Edits to a minibinder against Msm_0285

The target is the UPF0179 protein Msm_0285 from Methanobrevibacter smithii.

Target sequence: MITLIGKDLAKKGNEFIFYGSVDECENCRFKASCVDSLEKNRKYKIIDVRDNEQKCPVHAENTVIPVEVDRSNITLLSSSKSIFEGSTFSYESADCDEECEYYDYCFPEGLVDGDKCIVLKNHGKHKGECKKGYKLNKLTLGFVI

Starting binder sequence: DPRIYKTLRMLRKYFEVFQLANLGDNHYNIIARDEDGKHWLIDVRFPDDPHDDRPRIVLRELNN

Here is the predicted structure of the unmutated complex.
């Protein structure tokens, strides 16, 4: 899909998470191809960079560049029972305490409850103890439409 | 890098976050808005040692 991103970010392989548009975007002539093309709270990877600069009041140096993006893969500690490569499941975040030493490994940002995930790789069982008793595997997830 | 998510939780106490960008080399930029409606570019850098989770944070007001 195509979006516009700050010139300072516009490099193939760079990643970002979109959390929403600002008020300045509501009357922007590029709204449909920029912020409306993205889903909130999802992680994207830049796979191609165009060379057409455009002005933007929001991004650094007031400059954006059209880029092609895909949903970025996400690696996490997962309690999913769907653990085989090629398996699909709907993501559901567990209710855990932020004080858990593994919290940020279990709950990365960039995916949302209900996202349709595919297991791209299972890196193996997590060897640490989960205080909630979950059986955790380190998975790399892709996303299906 | 899980260190950025802890930093985001702290920043959200003071800012509404619109974008988090990974620039490589433990370097992130954040576009955010404060309570007064001012927009900020927040530069976050982490040490190379993944066990050292102390961020270096620099704020630059975005103005037009």
């Amino acid at each position: 899909m195509i979006t516009l991103i700050g010139k300072d970010l516009a490099k193939k392989g760079n990643e970002f998470i979109f959390y929403g548009s600002v008020d300045e975007c509501e009357n922007c002539r590029f709204k449909a191809s920029c912020v409306d093309s993205l889903e909130k709270n999802r992680k994207y990877k830049i796979i191609d960079v165009r060379d057409n600069e455009q002005k933007c009041p929001v991004h650094a140096e007031n400059t954006v560049i059209p880029v092609e993006v895909d949903r970025s893969n996400i690696t996490l500690l997962s309690s999913s029972k769907s653990i085989f490569e090629g398996s699909t499941f709907s993501y559901e975040s567990a209710d855990c305490d932020e004080e858990c030493e593994y919290y940020d490994y279990c709950f990365p940002e960039g995916l949302v409850d209900g996202d349709k995930c595919i297991v791209l790789k299972n890196h193996g069982k997590h060897k640490g103890e989960c205080k909630k008793g979950y059986k955790l595997n380190k998975l790399t997830l892709g996303f299906v439409i | 890098d899980p260190r950025i998510y802890k930093t985001l939780r702290m920043l959200r106490k003071y800012f509404e976050v619109f974008q988090l960008a990974n620039l490589g080399d433990n370097h992130y930029n954040i576009i955010a808005r404060d309570e007064d409606g001012k927009h900020w570019l927040i530069d976050v850098r982490f040490p190379d040692d993944p066990h050292d989770d102390r961020p270096r944070i620099v704020l630059r007001e975005l103005n037009n």

All structures and binding changes here come from a computational model's assessment of each variant, not from measurement.

The first candidate, R12W, is predicted to bind far more weakly than the starting design, which remains the incumbent. In the binder's first helix, R12 forms a salt bridge with target E109. Tryptophan lies against target Y19 and E109 but cannot pair with the charge, which suggests that aromatic contact is a poor substitute for a cation here.

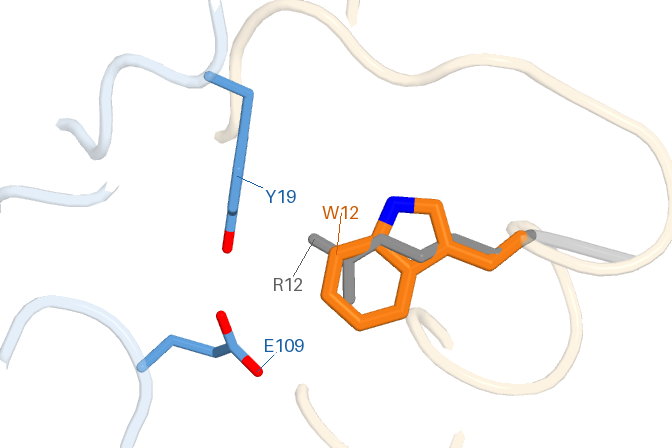
R12W beside target Y19 and E109, with the old side chain in gray, the new one in orange and target residues in blue. Here and below, any dashes link polar atoms that lie close in one sampled model; some don't hold up in repeat predictions, and the text doesn't count them.

R12Y/L62V also comes out far behind in the prediction. Tyrosine gives up the salt bridge and only grazes target Y19 and E109, while the valine, in a binder loop, gains contact with target V58. Given the result for R12W, losing the arginine is the likelier cause.

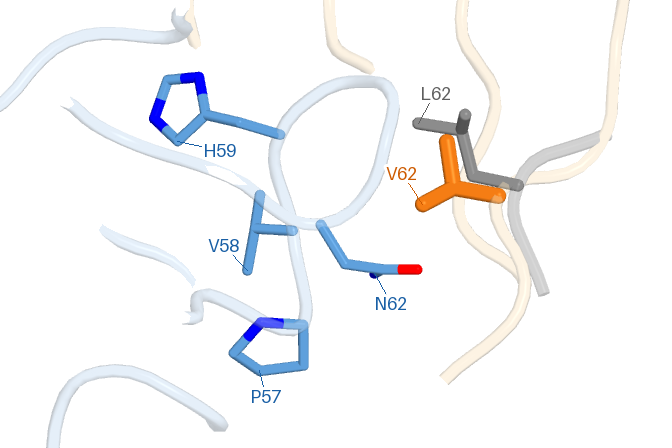
L62V with target P57, V58, H59 and N62.

F18Q is computed to be strongly unfavorable. Binder F18, in the first strand, makes a backbone hydrogen bond with target Y19 and rests against target S21 and V22. Glutamine keeps the hydrogen bond and the V22 contact but loses S21. A broad nonpolar ring probably covers this target loop better than a flexible amide does.

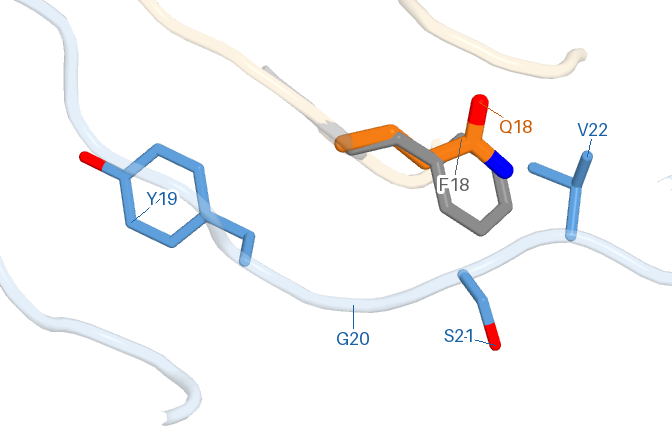
F18Q with target Y19, G20, S21 and V22.

With R12K/Y28H, predicted binding is essentially unchanged, and the incumbent stays. Binder position 28, in the second strand, has no lasting contact with the target as either residue. Lysine only brushes target Y19 and E109, yet the penalty seen with the aromatic residues is absent. A positive charge near E109 may be enough, even without a steady salt bridge.

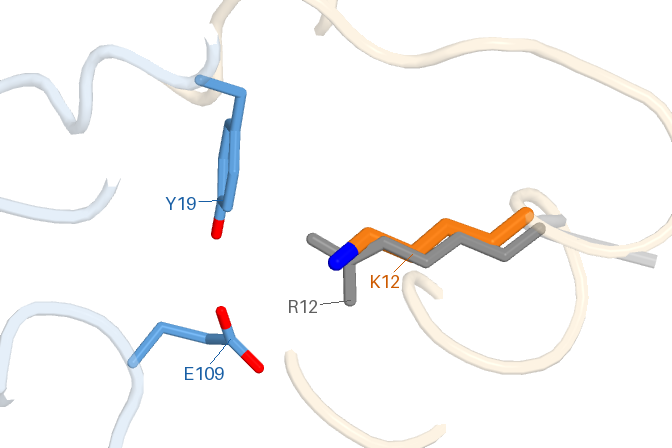
R12K with target Y19 and E109.

R12W/F18T is predicted to destabilize the complex. Tryptophan again forfeits the salt bridge to target E109. Threonine preserves the backbone bond to target Y19 but loses the ring's contacts with target S21 and V22. The setback is smaller than for R12W alone, a difference the contacts do not clearly explain.

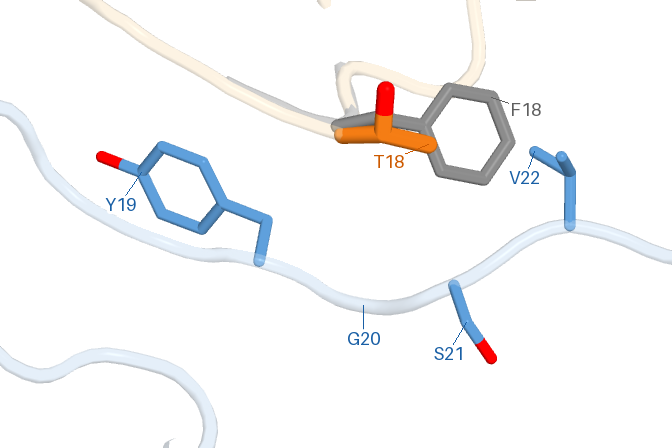
F18T with target Y19, G20, S21 and V22.

Predicted binding is much weaker for Y5S/L20V. In the incumbent, Y5 on the binder helix lies against target D104, P108 and E109, while L20 on the first strand both touches target I17 and hydrogen bonds to its backbone. The edits shrink side chains in separate parts of the interface, so either could be responsible. The model cannot place this candidate reliably, leaving its contacts unknown.

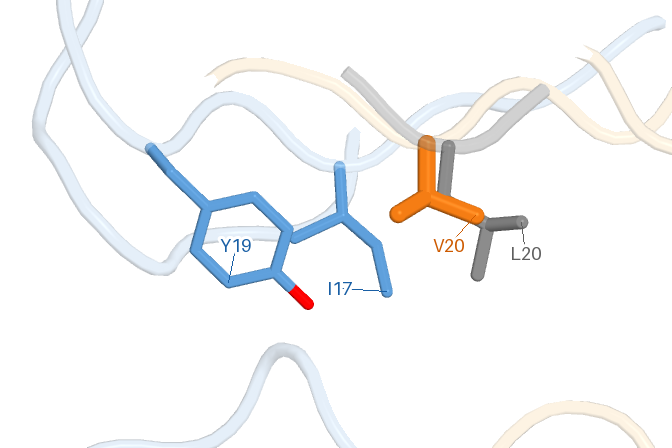
L20V with target I17 and Y19.

R9A/H39K falls far behind the incumbent in the prediction. R9, on the binder helix, forms salt bridges with target E98 and D104 and leans on target Y103. Alanine does none of this, and binder P2 and Y5 lose contacts as well. The lysine, in the third strand, gains a salt bridge to target E24, which apparently cannot make up for the loosened helix.

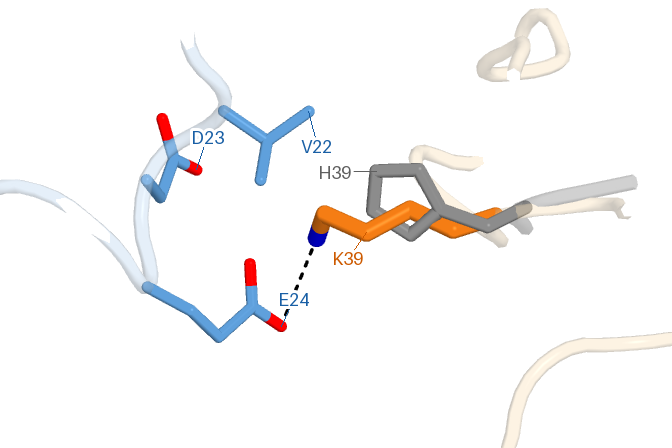
H39K with target V22, D23 and E24.

R12K/A21Y comes out level in the prediction and is not kept. This time the lysine does form a salt bridge with target E109. On the binder's first strand, A21 touches target L9, and tyrosine extends that contact to target I5 and F16, while binder I31 loses touch with target H59. There seems to be room for a large ring, but the added contact brings no net gain in this pairing.

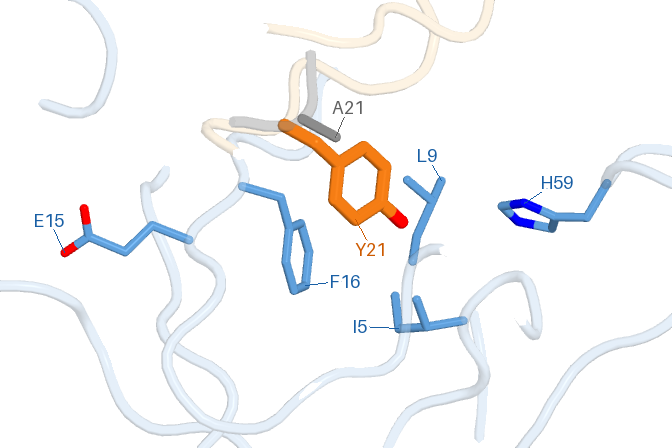
A21Y with target I5, L9, E15, F16 and H59.

L20Y/N64F is computed to be highly unfavorable. No dependable arrangement of the complex emerges, so the new contacts cannot be read. Binder N64, at the chain's end, only skims target N62, whereas L20 sits within the strand pairing against target I17. Both candidates that alter L20 fare badly, which suggests a need for leucine's shape, although neither isolates that edit.

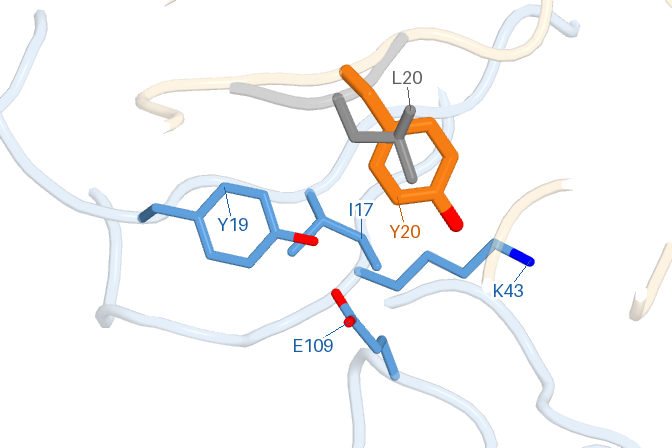
L20Y with target I17, Y19, K43 and E109.

A21G is predicted to bind more tightly and becomes the incumbent. Removing the methyl group leaves only glancing contact with target L9, E15 and F16, while binder L23 gains contact with target D8 and binder L62 with target V58. Glycine may let the strand settle in a way that helps other residues, since its own contacts do not account for the gain.

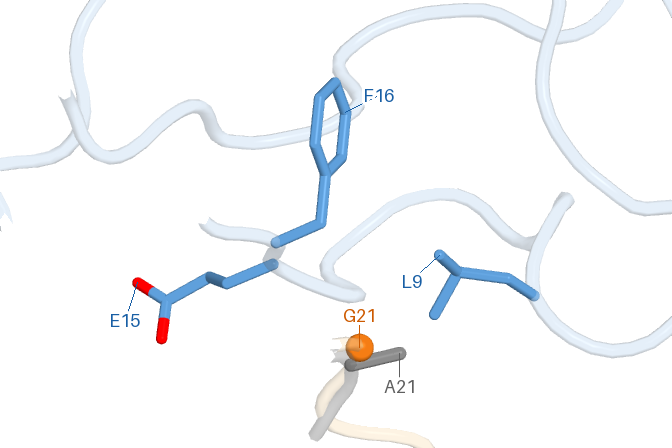
A21G with target L9, E15 and F16.

Added to that design, P2T/I31L is predicted to stabilize the complex further, and both edits are carried forward. Threonine at the start of the binder helix meets target D104 and Y105, as proline does. Leucine in the second strand meets target H59, as isoleucine does. A few contacts elsewhere disappear, so the contacts offer no clear explanation, and neither edit can take the credit alone.

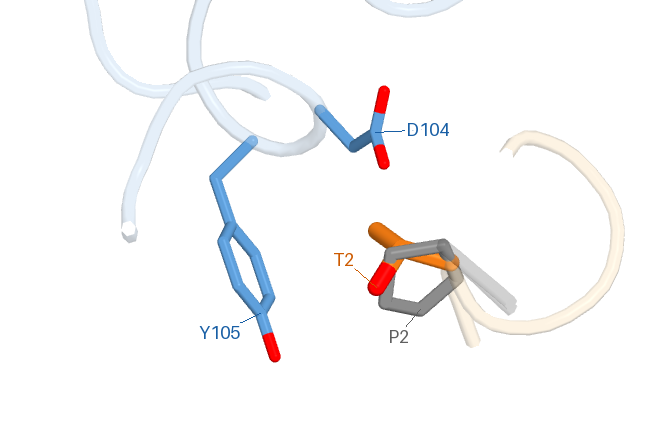
P2T with target D104 and Y105.

N22D/H39I makes little difference to predicted binding and is set aside. Binder position 22, in the first strand, keeps its backbone hydrogen bond to target E15, although aspartate brings a negative charge close to that glutamate. In the incumbent, binder H39 touches target V22 and hydrogen bonds to target E24. Isoleucine gives up both, suggesting that they contribute little.

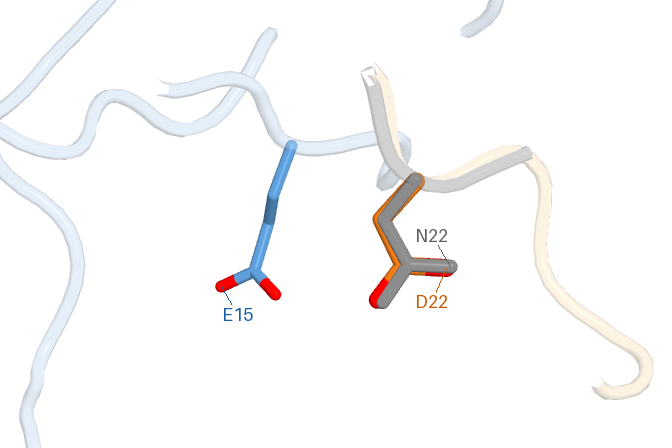
N22D with target E15.

N22D alone is likewise computed to be neutral, and the incumbent stands. The bond to target E15 runs between backbone atoms and survives the change of side chain. Any repulsion between the carboxylates appears to be small, or offset by changes such as a new backbone bond from binder F18 to target G20.

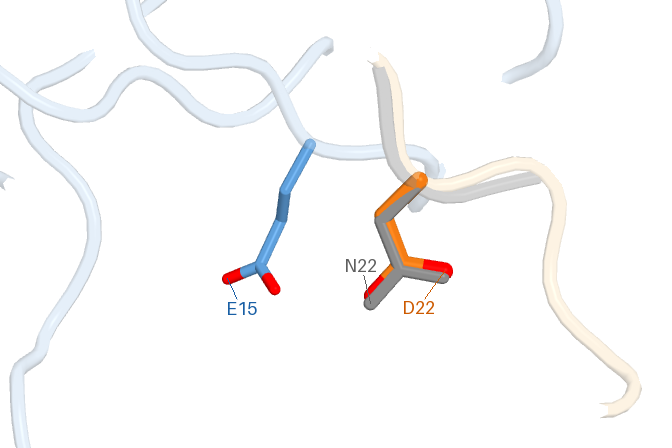
The N22D edit next to target E15.

T2P/N22E ties with the incumbent in the prediction and is not adopted. The restored proline still meets target D104 and Y105. Glutamate keeps the backbone bond to target E15 and reaches target K43 for a salt bridge, which may balance its closeness to the E15 charge. The tolerance of proline hints that I31L matters more than P2T in the earlier gain, though N22E clouds the comparison.

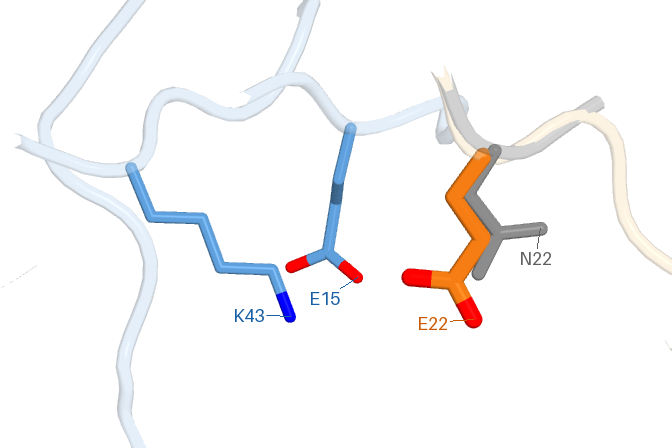
N22E with target E15 and K43.

D48A leaves predicted binding about where it is, and the edit is dropped. Neither residue at this binder loop position has a sustained contact with the target. Binder N64 gains hydrogen bonds to target N62 and the backbone of target P57, without evident benefit.

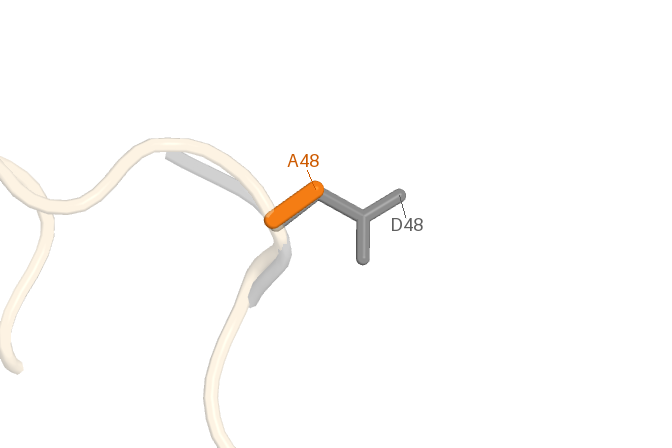
D48A in the binder, with no target residue near enough to be drawn.

For N22D/R60E, the prediction shows no appreciable change, so the incumbent holds. Aspartate retains the backbone bond to target E15. R60, in the binder's fourth strand, has only marginal contact with target A60, and glutamate has no steady partner. The charge reversal is probably tolerated because it lies at the fringe of the interface.

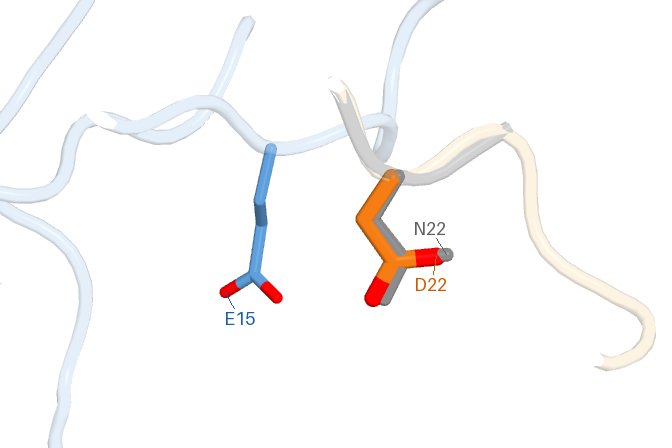
N22D shown alongside target E15.

T2R/P50E is predicted to bind about as tightly as the incumbent and is not retained. Arginine keeps the contacts with target D104 and Y105 and adds a hydrogen bond to the backbone of target T75. Binder loop position 50 stays clear of the target before and after. The new bond may do little more than repay the cost of ordering a long, well-hydrated side chain.

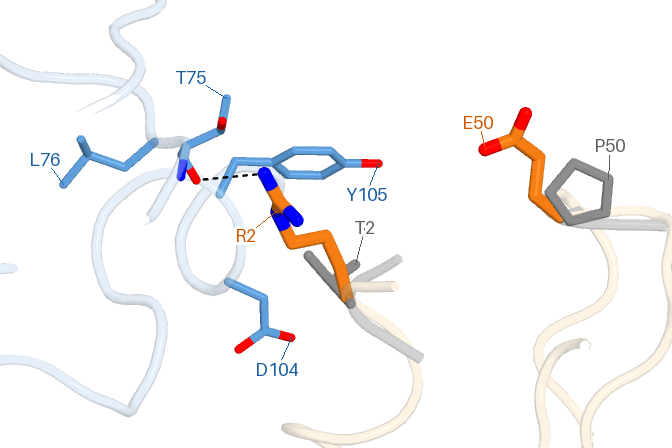
T2R/P50E with target T75, L76, D104 and Y105.

N22D/N29H comes out slightly ahead in the prediction and becomes the incumbent. In the binder's second strand, N29 hydrogen bonds to target D8. Histidine keeps that bond and also lays its ring against D8, while binder L41 gains contact with target A60. Aspartate still pairs with the backbone of target E15. Because N22D alone is neutral on the same background, the small gain probably comes from N29H, by itself or in combination.

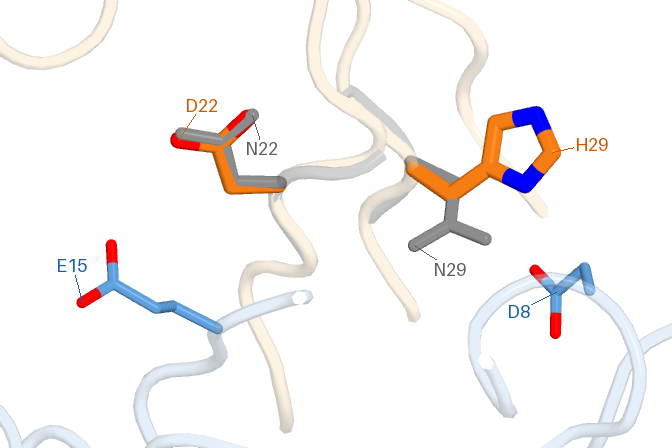
N22D/N29H with target D8 and E15.

The best design overall carries P2T/A21G/N22D/N29H/I31L. It is predicted to bind far more tightly than the starting design, and its interface is modelled with confidence.

Final binder sequence: DTRIYKTLRMLRKYFEVFQLGDLGDNHYHILARDEDGKHWLIDVRFPDDPHDDRPRIVLRELNN

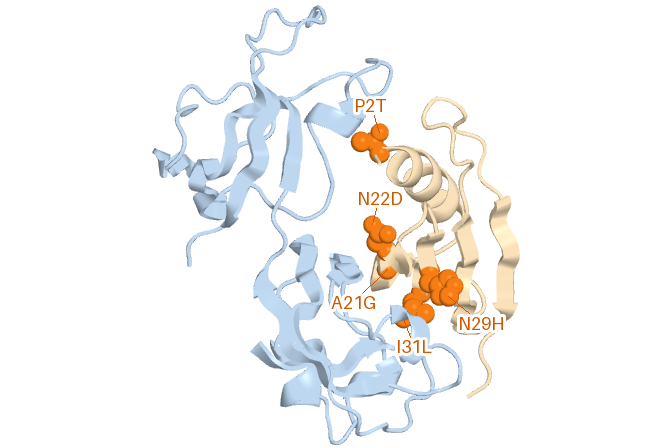
The whole final complex, with the target in pale blue, the binder in pale orange and side chains that differ from the start as orange spheres.

The predictions favor a binder that pairs a strand with the target's backbone and presents a positively charged helix to its acidic patch. Along the strand, binder positions 18, 20 and 22 hydrogen bond to target Y19, I17 and E15, respectively. Phenylalanine is preferred at 18, leucine appears safest at 20, and glycine does best among the residues tried at 21, while 22 accepts an amide or an acid. On the helix, the favored designs keep Y5 against target D104 and E109, R9 paired with target D104, and arginine or lysine at 12 near target E109. In the second strand, they place histidine at 29 against target D8 and leucine at 31 against target H59, although both arrive together with other edits.

The predictions argue against an aromatic residue at binder position 12 or glutamine at 18. On the less direct evidence of paired edits, they also discourage shortening Y5 or R9 and replacing L20. They offer little reward for changes at peripheral binder positions 28, 48, 50 and 60, and they do not favor extra contacts gained at the expense of the helix's charges or the strand's nonpolar side chains.